Scientist: The target is a putative amidase domain-containing protein from Bacilli, possibly just one domain of it, and the binder is a nanobody. Both are numbered sequentially along the chain.

Target: MPTYNRMAAVAYANRWWDSFNPEYPVFRDDCTNFISQCLRAGGAPMRGAPNRGQGWWMIGQPERWSYSWSVAHSLRWYLETSTQGLRATRVSSASELQLGDVIFYDFTGDGRIDHSTIVTRIEQGVPYVNAHTSNSSDRIYTYEDSSAYTPNMQYYYYHIEDEF

Starting design: QVQLVETGGGLVQAGGSLRLSCAASGNIFGIIAIGWFRQAPGKQRELVAAINAEDNKRYADSVKGRFTISRDNTKGSVYLQMNSLKPEDTAVYYCAALVDDSRPDFRDYWGRGTQVTVSS

Modelled complex:
């Protein structure tokens, strides 16, 4: 019966987009850690500790985490293939996304995910997102103004499943 | 290193059945997730079914009750039994795996795909 609390995830994203929650580690490439924190604030259950290659989890003593918690490519795979708990379904367009859904970015088109964001506002079917690295709030999802943007950009839109 | 080879695709009438096989070789004990994906013309690739190391299974809603994923751990083979096939199931079906090679970033491996065509 636990459900994804989209408003809690969005509130977390709006609170922490420009700072770091001291309850969590800070990474040099922090985008996925930030998204994972938002999903956790929305009630997503952790699974698979202490195996770094399985599940989606983070523990504070000792401070350890799964690869899916901190690496965008691994989180995308976990969301799509997870059998329990935090799961997502890939959708074909940005207009199908809801608040608290996530977008993955492959800036160069090489098949590896480079960045991840969370949808915090939708205006006439157009999502706006928050992210770390670079810290962004209320940014249009397209990232066409990013220095990392290329003509080969690929977007991966994920609707987080409402039930865990 | 993992290699994935799909077999079992083909042409079948609506209501029929096919069984896809995915032979995995190489570092099969490093596989942390493996599944079947499909891509129809003009559409993005989507998950069909996945199985984890504990034999827990996930299905796309569109195939629940009709498709069954299974695995033979001793052979490194993964199977997709597809029953009650519909024209909407027509696609190239790919076997894909995410592998933990003891590196910080996982690598995913994809088969070349096998065509499934369901005629009405």
């Amino acid at each position: 019966m636990p459900t994804y609390n989209r408003m809690a995830a969005v509130a977390y994203a709006n609170r922490w987009w420009d700072s770091f929650n001291p309850e969590y580690p800070v990474f040099r490439d922090d985008c996925t850690n930030f998204i994972s924190q938002c999903l956790r604030a929305g009630g997503a259950p952790m699974r698979g500790a202490p195996n770094r290659g399985q599940g989606w989890w983070m523990i504070g003593q000792p401070e350890r985490w799964s690869y899916s918690w901190s690496v965008a490519h691994s989180l995308r795979w976990y969301l799509e293939t997870s059998t329990q708990g935090l799961r997502a379904t890939r959708v074909s367009s940005a207009s199908e996304l809801q608040l608290g859904d996530v977008i993955f970015y492959d800036f160069t088109g090489d098949g590896r995910i480079d960045h991840s964001t969370i949808v915090t506002r939708i205006e006439q079917g157009v999502p706006y997102v928050n992210a770390h690295t670079s810290n962004s709030s209320d940014r249009i999802y397209t990232y066409e103004d990013s220095s990392a943007y290329t003509p080969n950009m690929q977007y991966y839109y994920y609707h987080i499943e409402d039930e865990f | 290193q993992v290699q994935l080879v799909e077999t079992g695709g083909g042409l079948v009438q609506a209501g029929g059945s096919l069984r896809l096989s995915c032979a995995a070789s190489g570092n099969i004990f490093g596989i942390i997730a493996i599944g079947w994906f499909r891509q129809a013309p003009g559409k993005q690739r989507e998950l069909v079914a996945a199985i984890n190391a504990e034999d827990n299974k996930r299905y796309a809603d569109s195939v629940k009750g009709r498709f069954t994923i299974s695995r033979d751990n001793t052979k490194g083979s993964v199977y997709l039994q597809m029953n009650s096939l519909k024209p909407e199931d027509t696609a190239v079906y790919y076997c894909a795996a995410l592998v933990d090679d003891s590196r910080p970033d996982f690598r995913d491996y994809w088969g070349r795909g096998t065509q499934v065509t369901v005629s009405s």

How does the nanobody sit?

Colleague: All the structures and binding effects here come from computation rather than measurement. The binder's Ala33, Phe37, Ala96 and Leu98 gather around Trp77 on a target helix. In CDR2, Arg58 hydrogen-bonds to the target backbone at Leu79, Glu80, Ser82 and Ala88. In CDR3, Asp105 forms a salt bridge with target Arg112, Phe106 rests against target Gly53, Tyr67 and Ser74, and Asp108 hydrogen-bonds to target His73 and Trp77.

Scientist: Would N52Q disrupt binding to the target?

Colleague: Yes, it is predicted to weaken binding. Asn52 in CDR2 only grazes target Thr83, and with glutamine there is no reliable pose. The longer amide may fit poorly, but so faint a contact explains little.

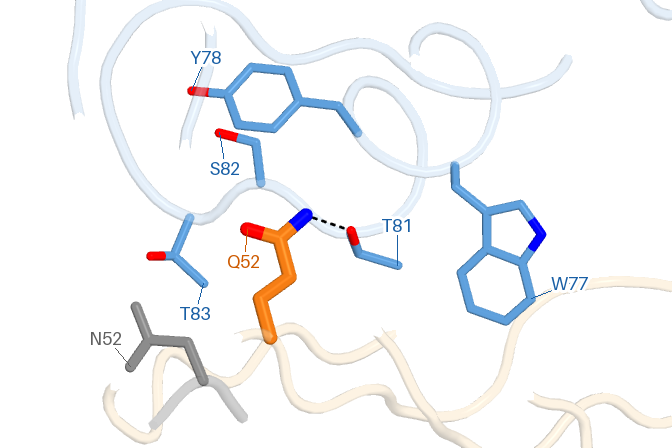
N52Q near target Trp77, Thr81 and Thr83, with the old side chain gray, the new one orange and target residues blue. Each close-up shows one of several predicted models, with close polar atoms joined by dashes; a bond that most other predictions lack is treated as absent in the text.

Scientist: In which direction does K57T+L98V push binding?

Colleague: Sharply downward in the prediction, with no dependable placement. Lys57 in CDR2 hardly reaches target Thr83, while Leu98 in CDR3 lies against target Trp77. Valine may be too short to cover that ring, though either mutation could be responsible.

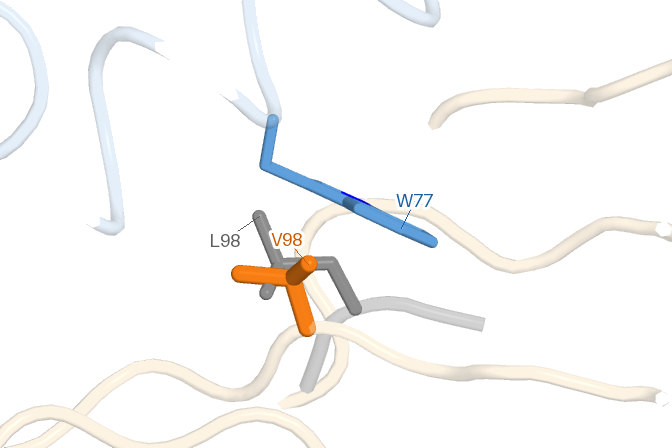
L98V beside target Trp77.

Scientist: Good or bad for binding: L98I+D105K?

Colleague: Predicted to be very bad, and the pose becomes uncertain. Isoleucine changes the shape offered to target Trp77, and lysine puts a positive charge where Asp105 pairs with target Arg112. Repulsion is plausible, but the two effects aren't separated.

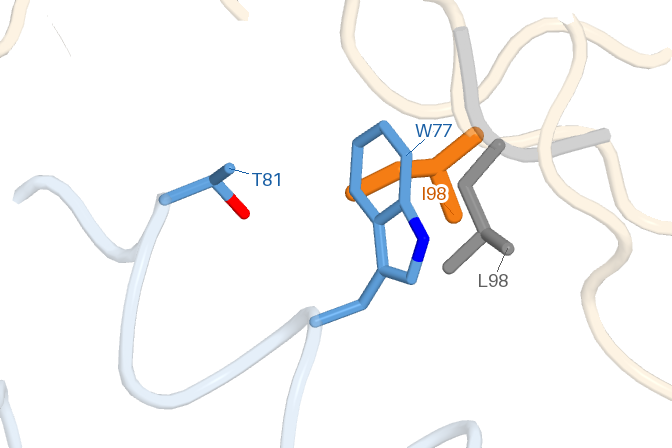
L98I near target Trp77 and Thr81, with the variant laid onto the earlier design's pose.

Scientist: If E54D were made, would you call the result a stronger or weaker binder?

Colleague: Much weaker, as modelled. Glu54 in CDR2 has no steady target contact, and the aspartate variant finds no clear pose. The contacts don't explain this drop.

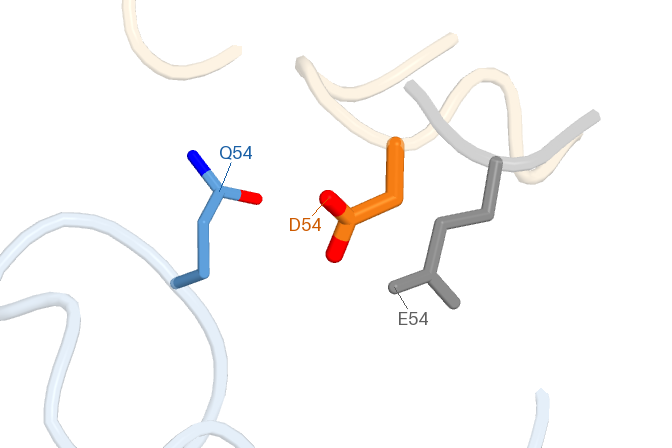
E54D near target Gln54.

Scientist: Would I32L+A53P disrupt binding?

Colleague: Yes, weaker binding is expected, with no settled pose. Ile32 in CDR1 leans on target Gly53, and Ala53 in CDR2 brushes target Gln54. Leucine could alter the packing, or proline could constrain the loop.

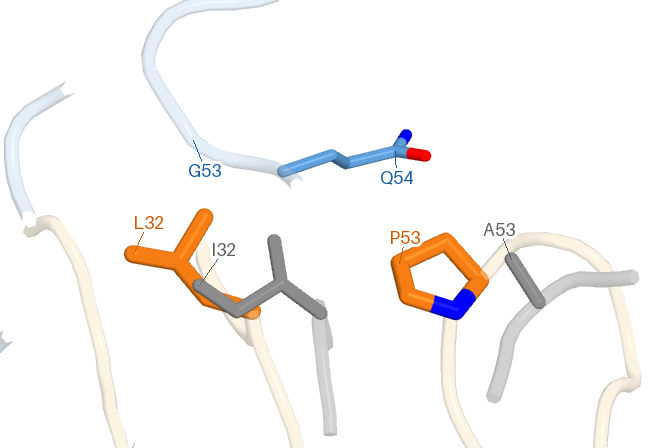
I32L+A53P beside target Gly53 and Gln54.

Scientist: Which way does D100E push binding?

Colleague: Steeply downward, by prediction. Asp100 in CDR3 just skims target Gly53, and the glutamate variant can't be placed reliably. The charge is unchanged, so the extra length may matter.

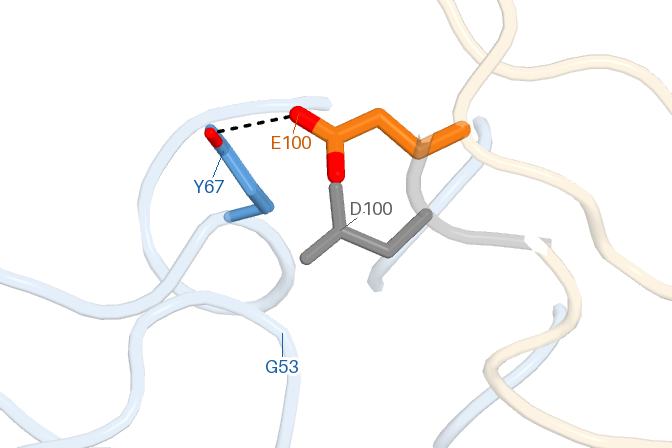
D100E near target Gly53 and Tyr67.

Scientist: Good or bad for binding: R58P+D100S?

Colleague: Bad, the prediction says, and the pose is unclear. Proline cannot supply the hydrogen bonds that Arg58 donates to the target backbone. That is a likely cost, although serine also removes the charge at binder position 100.

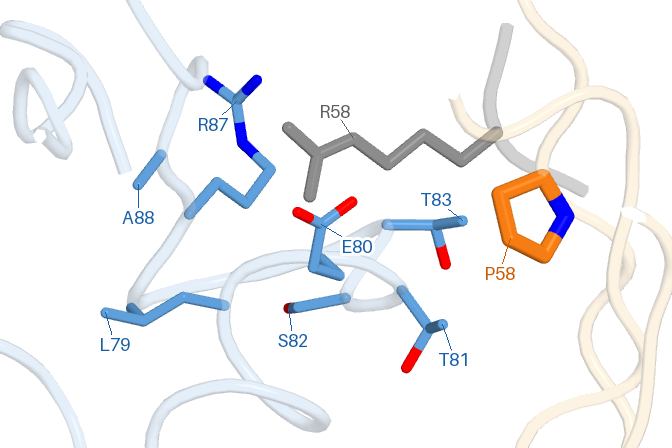
R58P beside the target stretch from Leu79 to Thr83, plus Arg87 and Ala88.

Scientist: Would P104D make a stronger or weaker binder?

Colleague: A weaker one, as computed. Pro104 in CDR3 lightly touches target Tyr67 and Val71, and the aspartate variant has no trustworthy pose. Losing proline may loosen the loop in this design, but the contacts give little guidance.

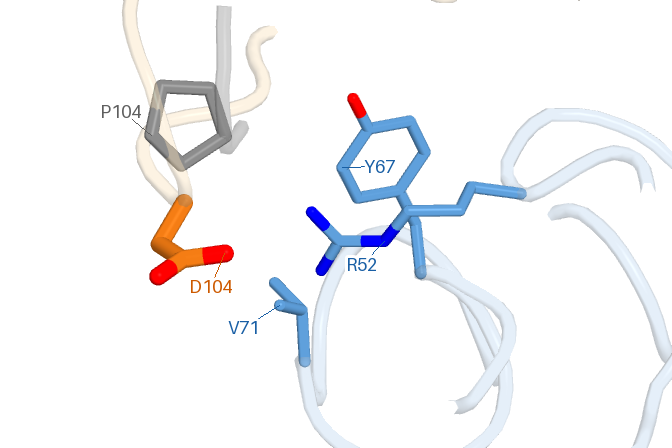
P104D near target Arg52, Tyr67 and Val71.

Scientist: Would F106A disrupt binding?

Colleague: No, it greatly enhances predicted binding, and this variant becomes the current lead. Ala106 keeps the packing on target Tyr67, giving up phenylalanine's contacts with Gly53 and Ser74 and its backbone hydrogen bond to Arg112. Meanwhile, binder Asp100 gains a hydrogen bond to target Tyr67, and Asp105 settles against target Val71. Removing the ring probably lets CDR3 seat better.

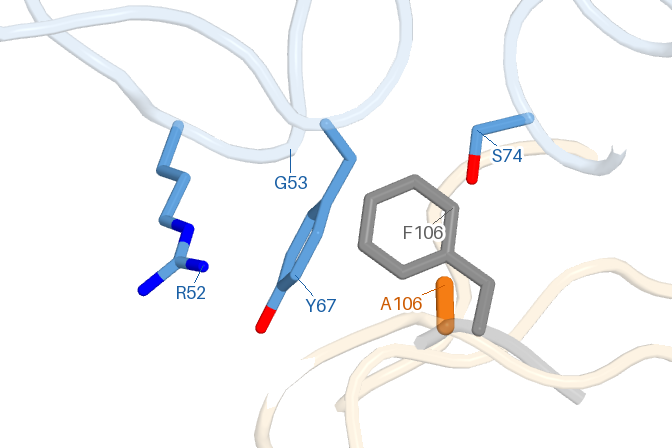
F106A among target Arg52, Gly53, Tyr67 and Ser74.

Scientist: In which direction does E54D+R58K push binding from there?

Colleague: Upward in the prediction, so both join F106A in the current lead. Where binder Glu54 only grazes target Gln54, Asp54 hydrogen-bonds to it and forms a salt bridge with target Arg47. Lys58 keeps the bonds to the target backbone at Glu80 and Ser82, though not at Leu79 and Ala88, and binder Asn52 gains one at Thr81. Since E54D alone fares badly in the starting design, any benefit from it seems to depend on R58K, F106A or both.

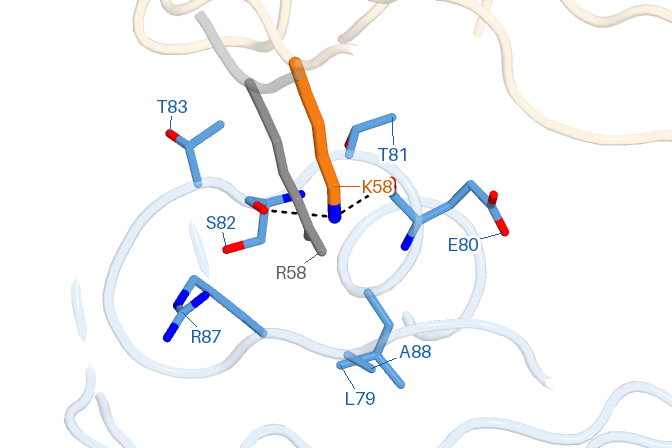
R58K beside the target stretch from Leu79 to Thr83, plus Arg87 and Ala88.

Scientist: Good or bad for binding: R107S?

Colleague: Very bad, as modelled. Either residue at this CDR3 position makes only glancing contact with target Arg112. In the variant, however, binder Arg103 comes close to target Arg52, so the loop may shift and bring like charges together.

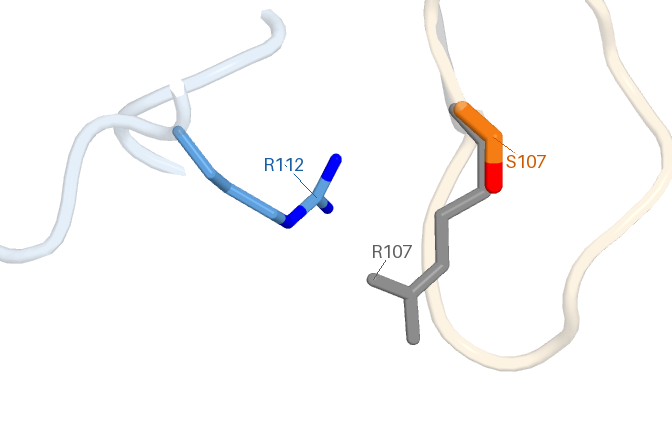
R107S near target Arg112.

Scientist: With A106Y, would you call the binder stronger or weaker?

Colleague: Far weaker, by prediction. Ala106 sits against target Tyr67, whereas the tyrosine variant has no convincing pose. Alanine now outperforms both aromatic residues, suggesting there is little room here.

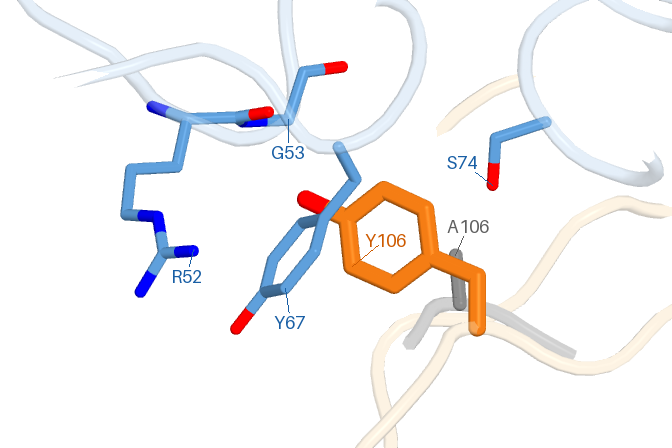
A106Y among target Arg52, Gly53, Tyr67 and Ser74.

Scientist: Would R103L+D108S disrupt binding?

Colleague: Yes, severe disruption is predicted, leaving the pose unresolved. Arg103 bonds to target Tyr67 through its backbone, while Asp108 packs against and hydrogen-bonds to target His73 and Trp77. Serine may be too short for that job, but leucine could also disturb CDR3.

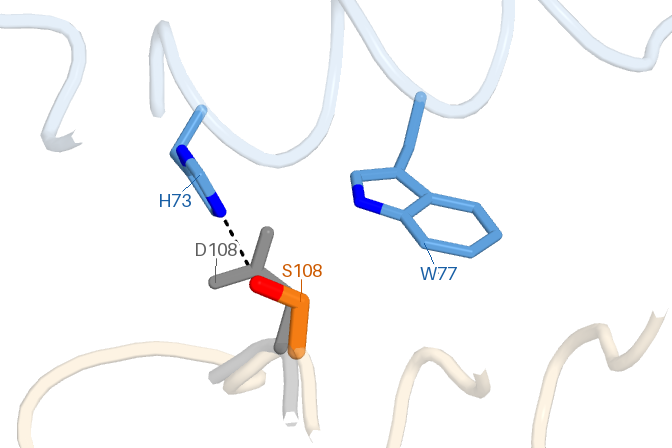
D108S beside target His73 and Trp77.

Scientist: Which way does P104D push binding in the current lead?

Colleague: Upward, as computed, and it is carried forward. Pro104 brushes target Tyr67, and Asp104 is only lightly in touch with Arg52, Tyr67 and Val71. Elsewhere, the binder's framework Gln44 gains hydrogen bonds to target Gln154 and the Tyr155 backbone, and binder Asn52 packs against target Thr81. The whole nanobody may settle differently. The same mutation hurts the starting design, so its effect evidently depends on the intervening changes.

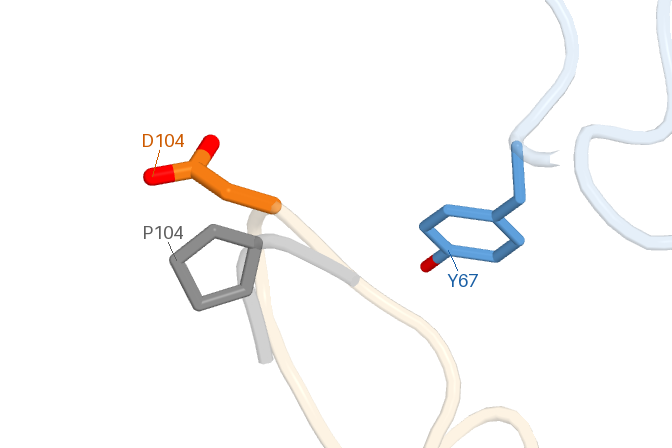
P104D near target Tyr67.

Scientist: Good or bad for binding: A53S+S102D?

Colleague: Neither; predicted binding is about the same, and the current lead stays. Binder Ser53 keeps alanine's packing on target Gln54 and adds a hydrogen bond to the Gly55 backbone. In CDR3, Asp102 trades serine's backbone bond to target Tyr67 for a salt bridge with target Arg52. Gains and losses may cancel.

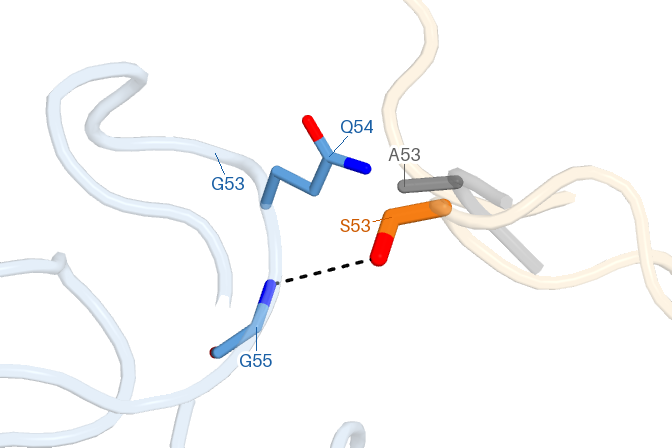
A53S beside target Gly53, Gln54 and Gly55.

Scientist: If R103V+D108N were made, would the binder be stronger or weaker?

Colleague: Much weaker in the prediction, with no reliable pose. Arg103 now bonds through its backbone to target Arg52, and branched valine might distort that stretch. Asparagine keeps the size of Asp108 but removes its charge beside target His73 and Trp77. Again these positions change together, so neither can be singled out.

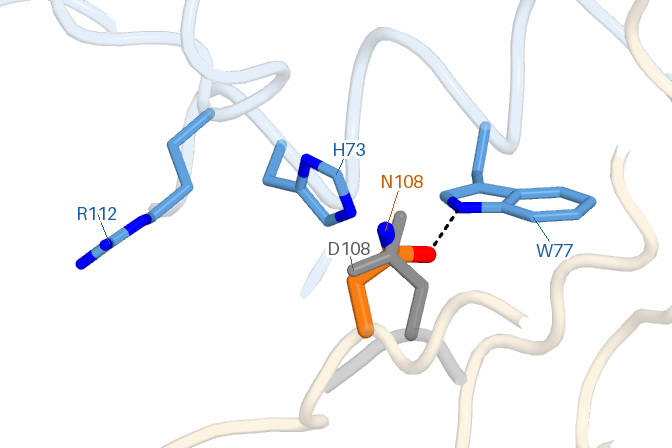
D108N near target His73, Trp77 and Arg112.

Scientist: Would A33S disrupt binding?

Colleague: Yes, a large loss is predicted. Like alanine, Ser33 in CDR1 rests against target Trp77. But binder Gln44 loses its bonds to target Gln154 and Tyr155, and Ala50 loses contact with target Thr81. New contacts, including a salt bridge from binder Asp104 to target Arg52, don't compensate. A hydroxyl may suit this nonpolar pocket poorly and shift the binder.

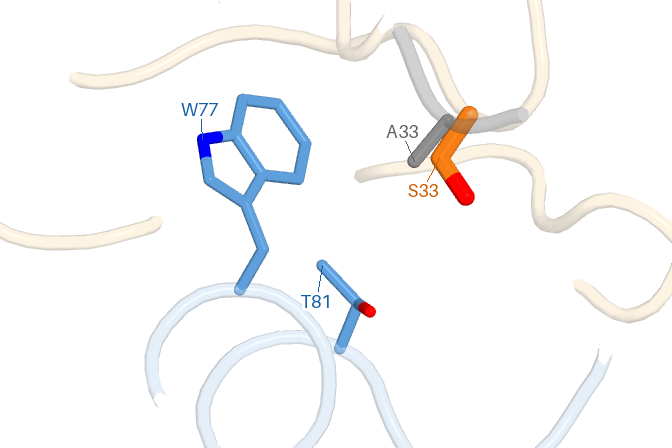
A33S near target Trp77 and Thr81.

Scientist: Which design comes out best overall?

Colleague: The one carrying E54D+R58K+P104D+F106A. Its interface is confidently modelled, and its predicted binding is far better than the starting design's.

Final design: QVQLVETGGGLVQAGGSLRLSCAASGNIFGIIAIGWFRQAPGKQRELVAAINADDNKKYADSVKGRFTISRDNTKGSVYLQMNSLKPEDTAVYYCAALVDDSRDDARDYWGRGTQVTVSS

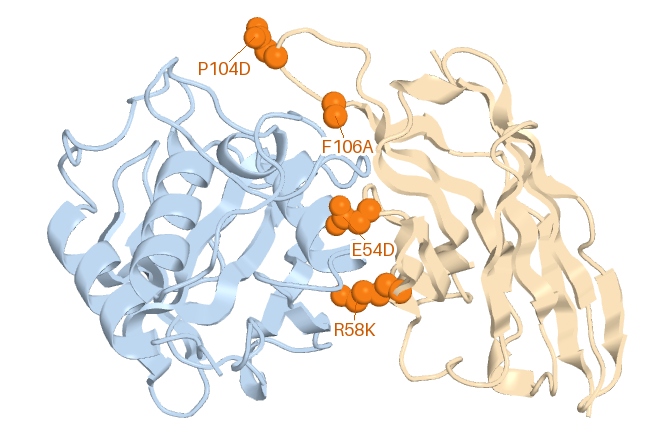
The whole final complex, with the target pale blue, the binder pale orange and side chains that differ from the start as orange spheres.

Scientist: What does this target want from a binder?

Colleague: The predictions favor a nonpolar pocket for target Trp77, built from binder Ala33, Phe37, Ala96 and Leu98, with Asp108 hydrogen-bonding to that ring and to His73. Beside target Tyr67, they favor a small residue at binder position 106, the clearest single gain, and the short Asp100 as a hydrogen-bond partner.

The best design also sets Asp54 against target Arg47, Asp105 against target Arg112, and Lys58 against the target backbone around Glu80. Its framework Gln44 reaches target Gln154. Asp54 and Asp104 appear in improvements only alongside other changes, so neither should be transplanted on its own.

The predictions argue against an aromatic ring at binder position 106, serine at 33 or 107, and lengthening Asn52 or Asp100. Variants that replace Leu98, Arg103, Asp105 or Asp108 also fare badly, though always with two mutations at once, so the case for keeping each of those is less certain.